A tryptophan on one of the target's helices is the landmark of this site, where the binder's helices gather around its broad ring. The target is a phosphoribosyltransferase from Rhodospirillum rubrum, and the binder is a 63-residue miniprotein. All structures and outcomes here are computed predictions, not measurements.

Target sequence: MAGDRELWARRRLIALGWDQIGAGIDGLEADLRRTGTTPDAILGIARGGLVLATALANRFAAPRFGIVSVIRNQTAGPFAHRGAPAIAWVAPGLELYADQVVVVCDDIAGDGGTLRAVAAALAPVRPRRIISAVLARNRACAEPPDHWAITVDDWVLFPWEPPSAERGLPVVAATLDGSGEAGR

Starting binder: MSEEDEEEEERLYAEVYEAQQEFAKALENGDNKEINRRYQEVLEALERLKRHAPRRERRRRRR

This is the structural model for those sequences.
């Protein structure tokens, strides 16, 4: 009975403002410094991951900044499924990350697949370390990132997304109060 | 010809980087309208870079 209710639990849309994004960036910066991370490079997953990536590149004065695009190819028709994530393009090339401490940034980690695809693309280059950071982590994410600012149960509306992304769901304005989700 | 493409790619990447620097300042000091505007400028620069980059492995392989 309780399990069925959880499967049918009403979803909500967590709306984040830019002040909450700023607070999340502050928390992620603090977590990275506390764990002794000195990034040689920041790699942002386009498009939404560029917000965090830009901020952290500035906060750490990281000497290298890169952009990677990940897509999920889909079959057409009534049985369409999202395929596995794949790298669509990268700039500059991944060879620049050899022997580097790389922080990979995204806006949200749903199932962890996008971060895994990027890590797999980086592995042949042999970076020194790959560290992942996101603004929001889905609670159900089986492979969580190394760092996240908040844990969410469902949909997030970021301040850069249009109002049409609300999808008719009840909207709850979030207040980031240093949620205490930092690596716990 | 390839050199000209590489110089253009470097210039477009530099434009993304410059837009990012302005966006970073807005994140620290701007109001919501300025932050959104600067982010859109980053996305516009990124789109120009993306359109310039040649598609990888587009050629059909002979069977």
């Amino acid at each position: 009975m309780a399990g069925d209710r959880e499967l049918w639990a009403r979803r909500r849309l967590i709306a984040l403002g830019w002040d909450q994004i700023g607070a999340g960036i502050d928390g992620l910066e603090a977590d990275l410094r506390r764990t002794g991370t000195t990034p040689d490079a920041i790699l942002g997953i386009a498009r939404g991951g560029l917000v965090l990536a830009t901020a952290l590149a500035n906060r750490f004065a990281a000497p290298r900044f890169g952009i990677v695009s990940v897509i999920r190819n889909q079959t057409a028709g009534p049985f369409a499924h999202r395929g596995a994530p794949a790298i669509a393009w990268v700039a500059p090339g991944l060879e620049l990350y050899a022997d580097q401490v790389v922080v990979v940034c995204d806006d949200i980690a749903g199932d962890g697949g996008t971060l895994r695809a990027v890590a797999a693309a980086l592995a042949p280059v042999r970076p020194r370390r790959i560290i992942s950071a996101v603004l929001a982590r889905n609670r159900a994410c089986a492979e969580p990132p190394d760092h996240w600012a908040i844990t969410v149960d469902d949909w997030v509306l970021f301040p850069w997304e249009p109002p049409s992304a609300e999808r008719g769901l009840p909207v709850v304005a979030a207040t980031l109060d240093g949620s205490g989700e930092a690596g716990r | 010809m390839s050199e000209e493409d590489e110089e253009e790619e470097e210039r477009l990447y530099a434009e993304v980087y410059e837009a990012q620097q302005e966006f970073a300042k807005a994140l620290e000091n701007g109001d919501n309208k300025e932050i959104n505007r600067r982010y859109q400028e980053v996305l516009e620069a990124l789109e120009r870079l993306k359109r310039h980059a040649p598609r990888r492995e587009r050629r059909r392989r002979r069977r």

Each design edits the binder and is compared with the working design, the best so far.

## Design 1: position 32

Asn32 to Asp is predicted to be affinity-neutral. Both side chains rest against the target's Trp18 from helix 2, and their similar shapes may explain the tolerance. Asn32 stays.

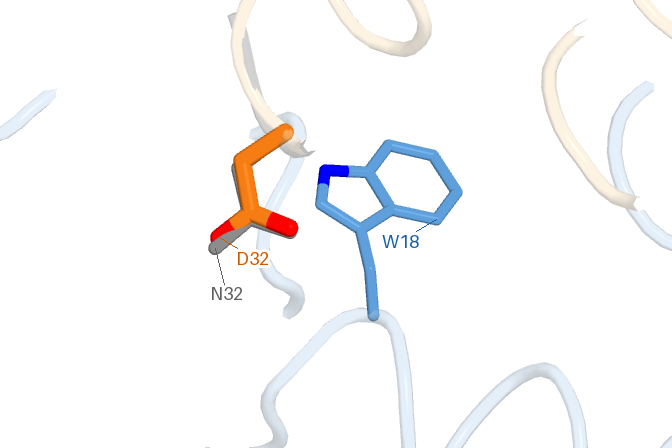
Asn32 to Asp beside target Trp18, with the old side chain gray, the new one orange and target residues blue. In every panel, a dashed line is a polar contact in that particular model; the text follows the consensus of the predictions, so the two can differ.

## Design 2: positions 20, 32, 36 and 39

With Gln20 to Tyr, Asn32 to Phe, Asn36 to Tyr and Tyr39 to Trp, the variant is a far weaker predicted binder. It has no reliable placement. Originally, Gln20, Asn36 and Tyr39 hydrogen-bond to the target's Thr54, Trp18 and Arg47 backbone, respectively. Larger rings may crowd these sites, but no single edit can be blamed.

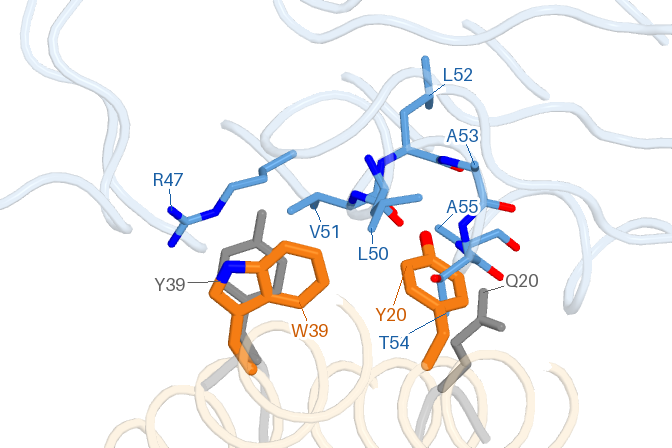
Tyr39 to Trp and Gln20 to Tyr, overlaid on the earlier pose near target Arg47, Val51 and Thr54.

## Design 3: position 35

Ile35 to Ala is evaluated next, and predicted binding is looser. Isoleucine leans on the target's Trp18, whereas the variant cannot be positioned with confidence. Alanine is probably too short to cover the ring.

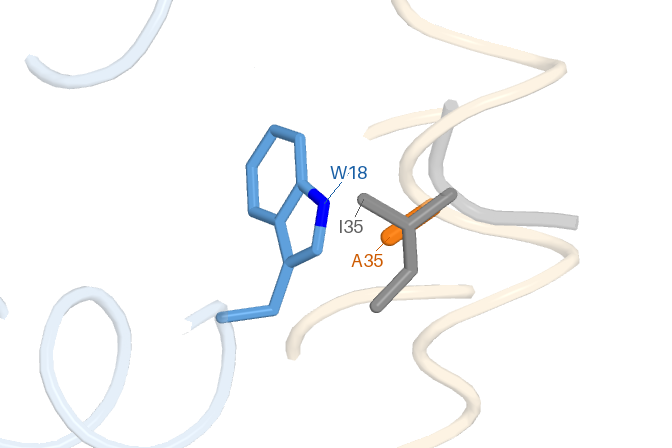
Ile35 to Ala beside target Trp18.

## Design 4: positions 23, 27, 28 and 50

Consider Phe23 to Ile, Leu27 to Ile, Glu28 to Gln and Lys50 to Val, which together greatly worsen predicted binding. No dependable pose emerges. Phe23 and Leu27 normally meet the target's Trp18, Glu28 pairs with its Arg59, and Lys50 lies against its Trp89. Altered packing and the lost charge could both contribute.

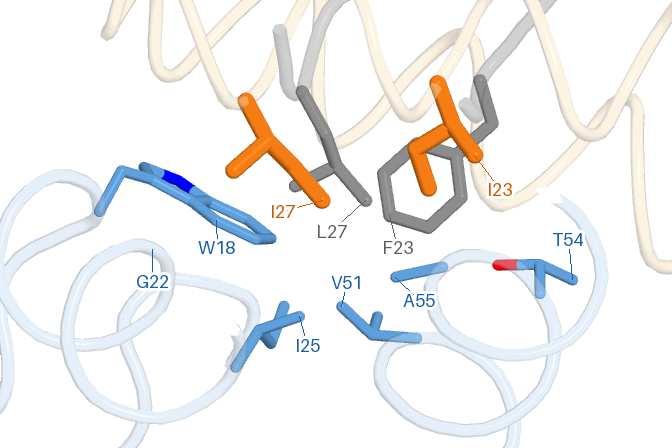
Leu27 to Ile and Phe23 to Ile near target Trp18, Val51, Thr54 and Ala55.

## Design 5: position 16

For Val16 to Ile, the prediction is affinity-neutral. Either residue reaches from helix 1 to Ile67 on a target strand, so the extra carbon seems to fit without adding much. Val16 stays.

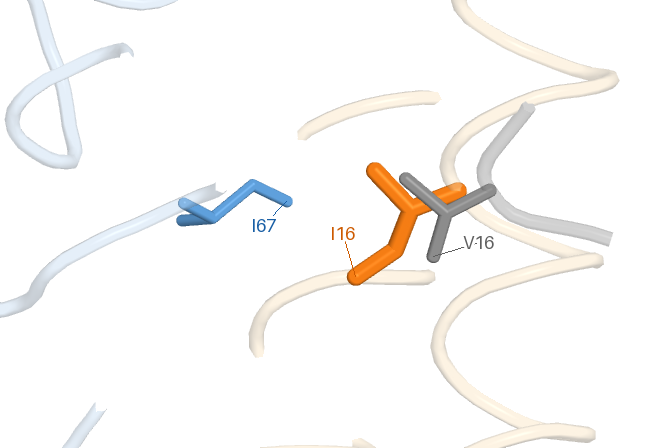
Val16 to Ile beside target Ile67.

## Design 6: position 35

As a variant of the working design, Ile35 to Lys is a far stronger predicted binder. Lysine keeps the contact with target Trp18, and the binder's Leu27 now also reaches target Thr54. Lysine can lay its long chain across an aromatic ring and offer a positive charge to the ring's face. That is a plausible reason, though the contacts alone do not explain so large a gain. Lys35 joins the working design.

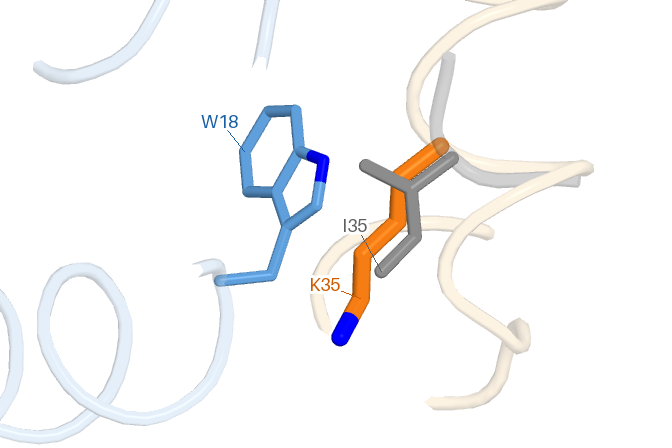
Ile35 to Lys beside target Trp18.

## Design 7: positions 20, 36, 39 and 47

Here Gln20 to Lys, Asn36 to Thr, Tyr39 to Phe and Glu47 to Asp are evaluated together, and predicted binding is tighter. Lys20 keeps glutamine's contacts with target Thr54 and Phe65. Thr36 preserves the hydrogen bond to target Trp18 but no longer nestles against it.

Phe39 gives up the hydrogen bond to the target's Arg47 backbone and adds Leu50 to its target neighbours Val51 and Trp160, a setting that should suit a nonpolar ring. Binder position 47 has no lasting contact before or after. The credit belongs to the set, and all four edits are carried forward.

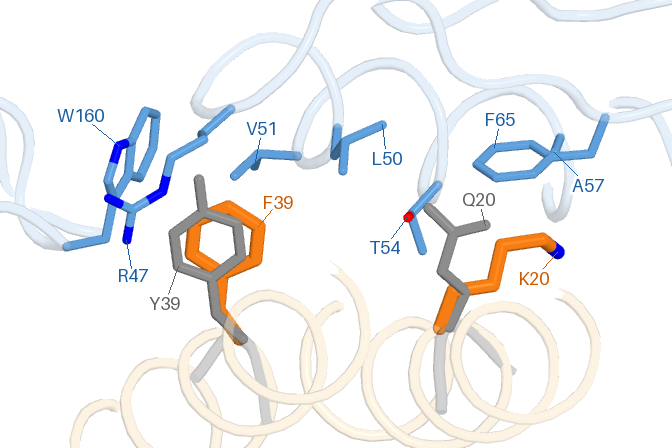
Tyr39 to Phe and Gln20 to Lys near target Leu50, Val51, Thr54, Phe65 and Trp160.

## Design 8: positions 27, 43, 46 and 49

Consider Leu27 to Met, Leu43 to Gln, Leu46 to Ala and Leu49 to Ile, which worsen predicted binding. Met27 retains target Trp18 but loses Thr54 and Ala55. Ala46 only grazes target Leu50 and Trp89, where leucine sat against Ile67 and Trp89. Gln43 still meets target Arg47, and Ile49 adds target Ala91 alongside Trp89.

Elsewhere, the binder's Asp47 gains a salt bridge to target Arg47, while its Glu28 loses the one to Arg59. Thinner nonpolar packing may outweigh the gains.

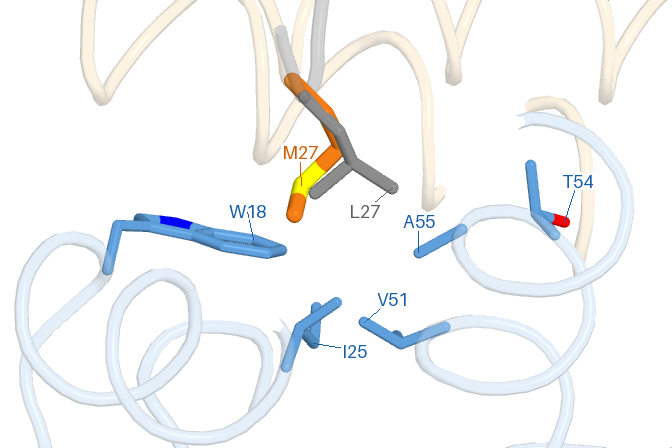
Leu27 to Met near target Trp18, Thr54 and Ala55.

## Design 9: positions 13, 27, 28 and 39

Tyr13 to Phe, Leu27 to Asn, Glu28 to Ser and Phe39 to Leu are jointly predicted to be strongly affinity-reducing. The pose is uncertain. The edits remove the hydroxyl from Tyr13, which hydrogen-bonds to the target's Phe65 backbone, and the charge that pairs with target Arg59. They also make position 27 polar and shrink position 39, so several causes are possible.

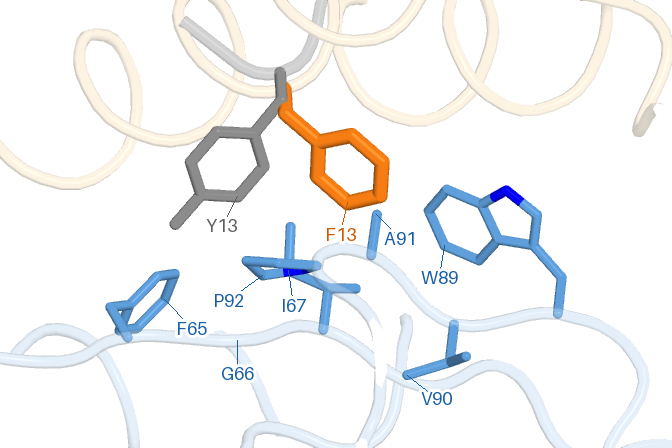
Tyr13 to Phe, overlaid on the earlier pose near target Phe65, Ala91 and Pro92.

## Design 10: positions 9, 23, 35 and 39

The variant with Glu9 to Gln, Phe23 to Trp, Lys35 to Arg and Phe39 to Tyr is a much weaker predicted binder. It has no trustworthy placement. Glu9 only brushes target Ala91, and Tyr39 was accommodated earlier. Suspicion therefore falls on the bulkier residues at 23 and 35, beside target Trp18, although neither edit is isolated.

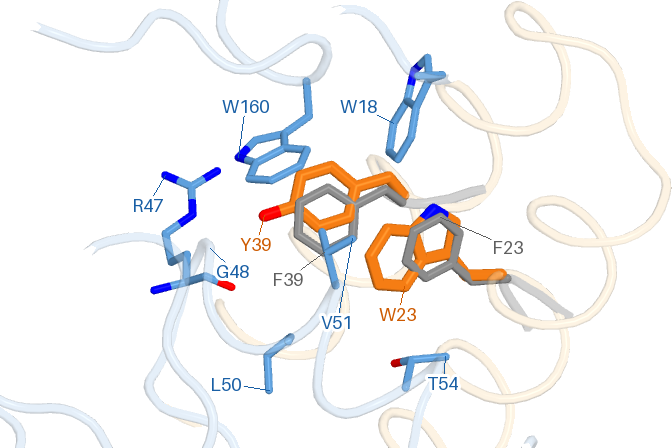
Phe39 to Tyr and Phe23 to Trp, overlaid on the earlier pose near target Trp18, Val51 and Trp160.

## Design 11: position 23

Phe23 to Leu is evaluated alone, and predicted binding is about as tight as the working design's. Leucine keeps target Thr54 but loses Trp18 and Val51, and the binder's Phe39 loses target Leu50. Meanwhile, the binder's Leu27 reaches target Val51, Asp47 pairs with target Arg47, and Lys50 hydrogen-bonds to target Ser69. These adjustments may offset the smaller side chain. Phe23 stays.

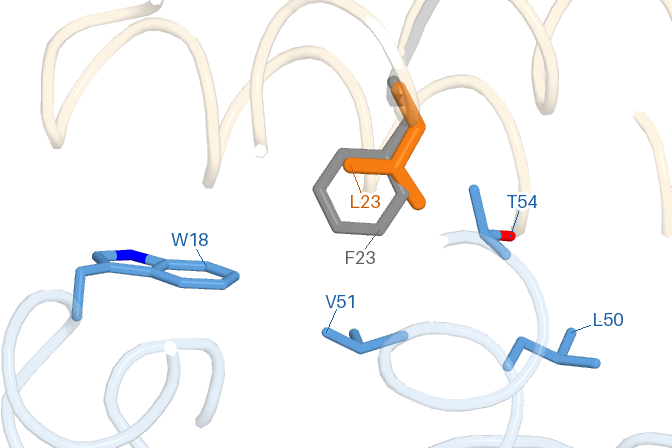
Phe23 to Leu near target Trp18, Val51 and Thr54.

## Design 12: positions 13, 27, 39 and 43

Consider Tyr13 to Trp, Leu27 to Asp, Phe39 to Leu and Leu43 to Thr, which sharply worsen predicted binding. The model settles on no clear pose. Aspartate brings a charge to where leucine met target Trp18, Thr54 and Ala55, which is probably costly. Replacing Tyr13 and shortening the residues at 39 and 43 could matter too.

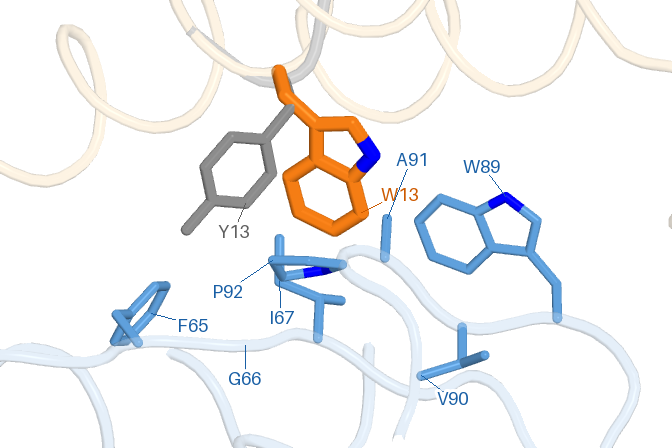
Tyr13 to Trp, overlaid on the earlier pose near target Phe65, Ala91 and Pro92.

## Design 13: positions 20, 28, 43 and 49

Lys20 to Phe, Glu28 to Phe, Leu43 to Phe and Leu49 to Tyr are together predicted to be strongly affinity-reducing. Phe20 adds target Leu50 and Ile67 to lysine's contacts, Tyr49 adds target Ala91, and Phe43 still meets target Arg47. Phe28, however, loses the salt bridge to target Arg59 and finds no stable partner. That loss may contribute, but the contacts do not fully explain the drop.

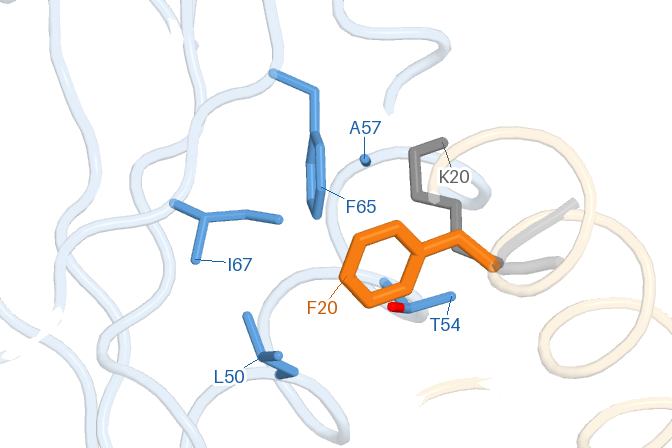
Lys20 to Phe near target Leu50, Thr54, Phe65 and Ile67.

## Design 14: position 23

As a variant of the working design, Phe23 to Arg is a far weaker predicted binder. Its placement is unresolved. Phenylalanine sits among target Trp18, Val51 and Thr54, with no acidic partner for an arginine. Since leucine is tolerated, this spot seems to need nonpolar character more than a ring.

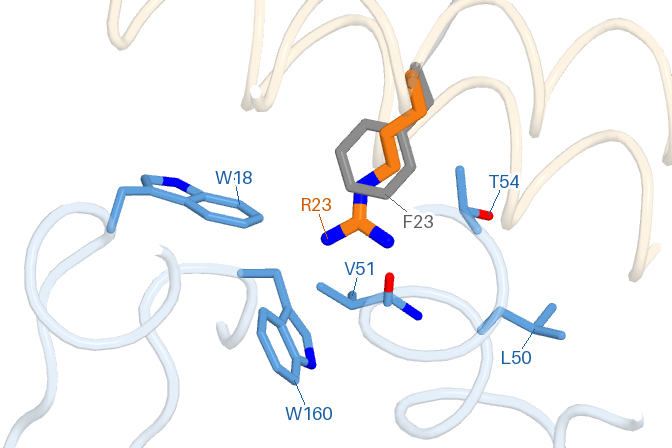
Phe23 to Arg, overlaid on the earlier pose near target Trp18, Val51 and Thr54.

## Design 15: position 32

Asn32 to Asp is evaluated again, now in the updated working design, and predicted binding is about as tight. Contact with target Trp18 persists. The binder's Asp47 gains a salt bridge to target Arg47, without evident benefit. Asn32 stays.

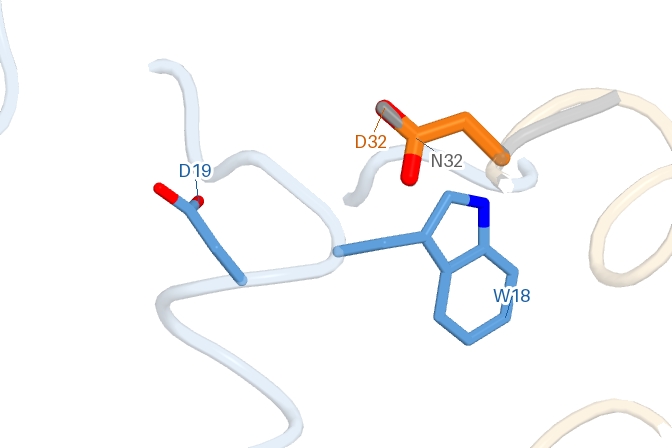
Asn32 to Asp near target Trp18 and Asp19.

## What this target wants

The best overall is Design 7, which carries Lys20, Lys35, Thr36, Phe39 and Asp47. Its modelled interface is confident, and its predicted binding is far stronger than the starting binder's.

Final binder: MSEEDEEEEERLYAEVYEAKQEFAKALENGDNKEKTRRFQEVLEALDRLKRHAPRRERRRRRR

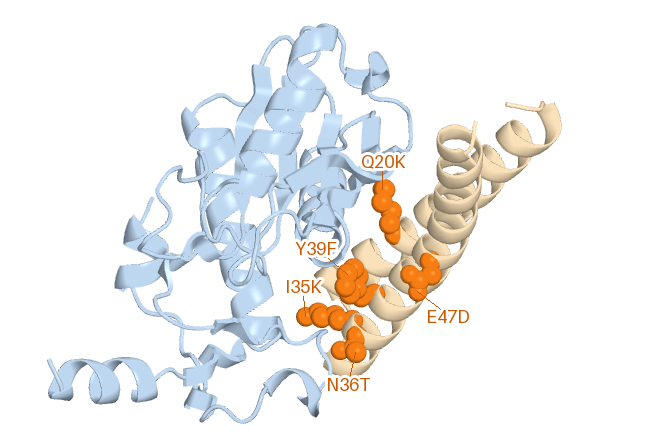
The final complex, with the target pale blue, the binder pale orange and side chains that differ from the start as orange spheres.

The predictions favor surrounding the target's Trp18, with lysine at binder position 35 and a nonpolar residue, phenylalanine or leucine, at 23. These positions have the clearest evidence, from single edits. Asparagine and aspartate serve equally at 32, as do valine and isoleucine at 16.

Combined edits give less certain support to Leu27 and a hydrogen-bonding Thr36 beside target Trp18, Lys20 against target Thr54 and Phe65, and Phe39 among target Leu50, Val51 and Trp160. They also favor keeping Tyr13 for the target's Phe65 backbone, Glu28 for its Arg59, and Leu46 for its Ile67 and Trp89.

The predictions argue against alanine at 35, arginine at 23 and, more tentatively, polar residues at 27 or adding several bulky rings at once. Touching more of this target does not by itself improve predicted binding.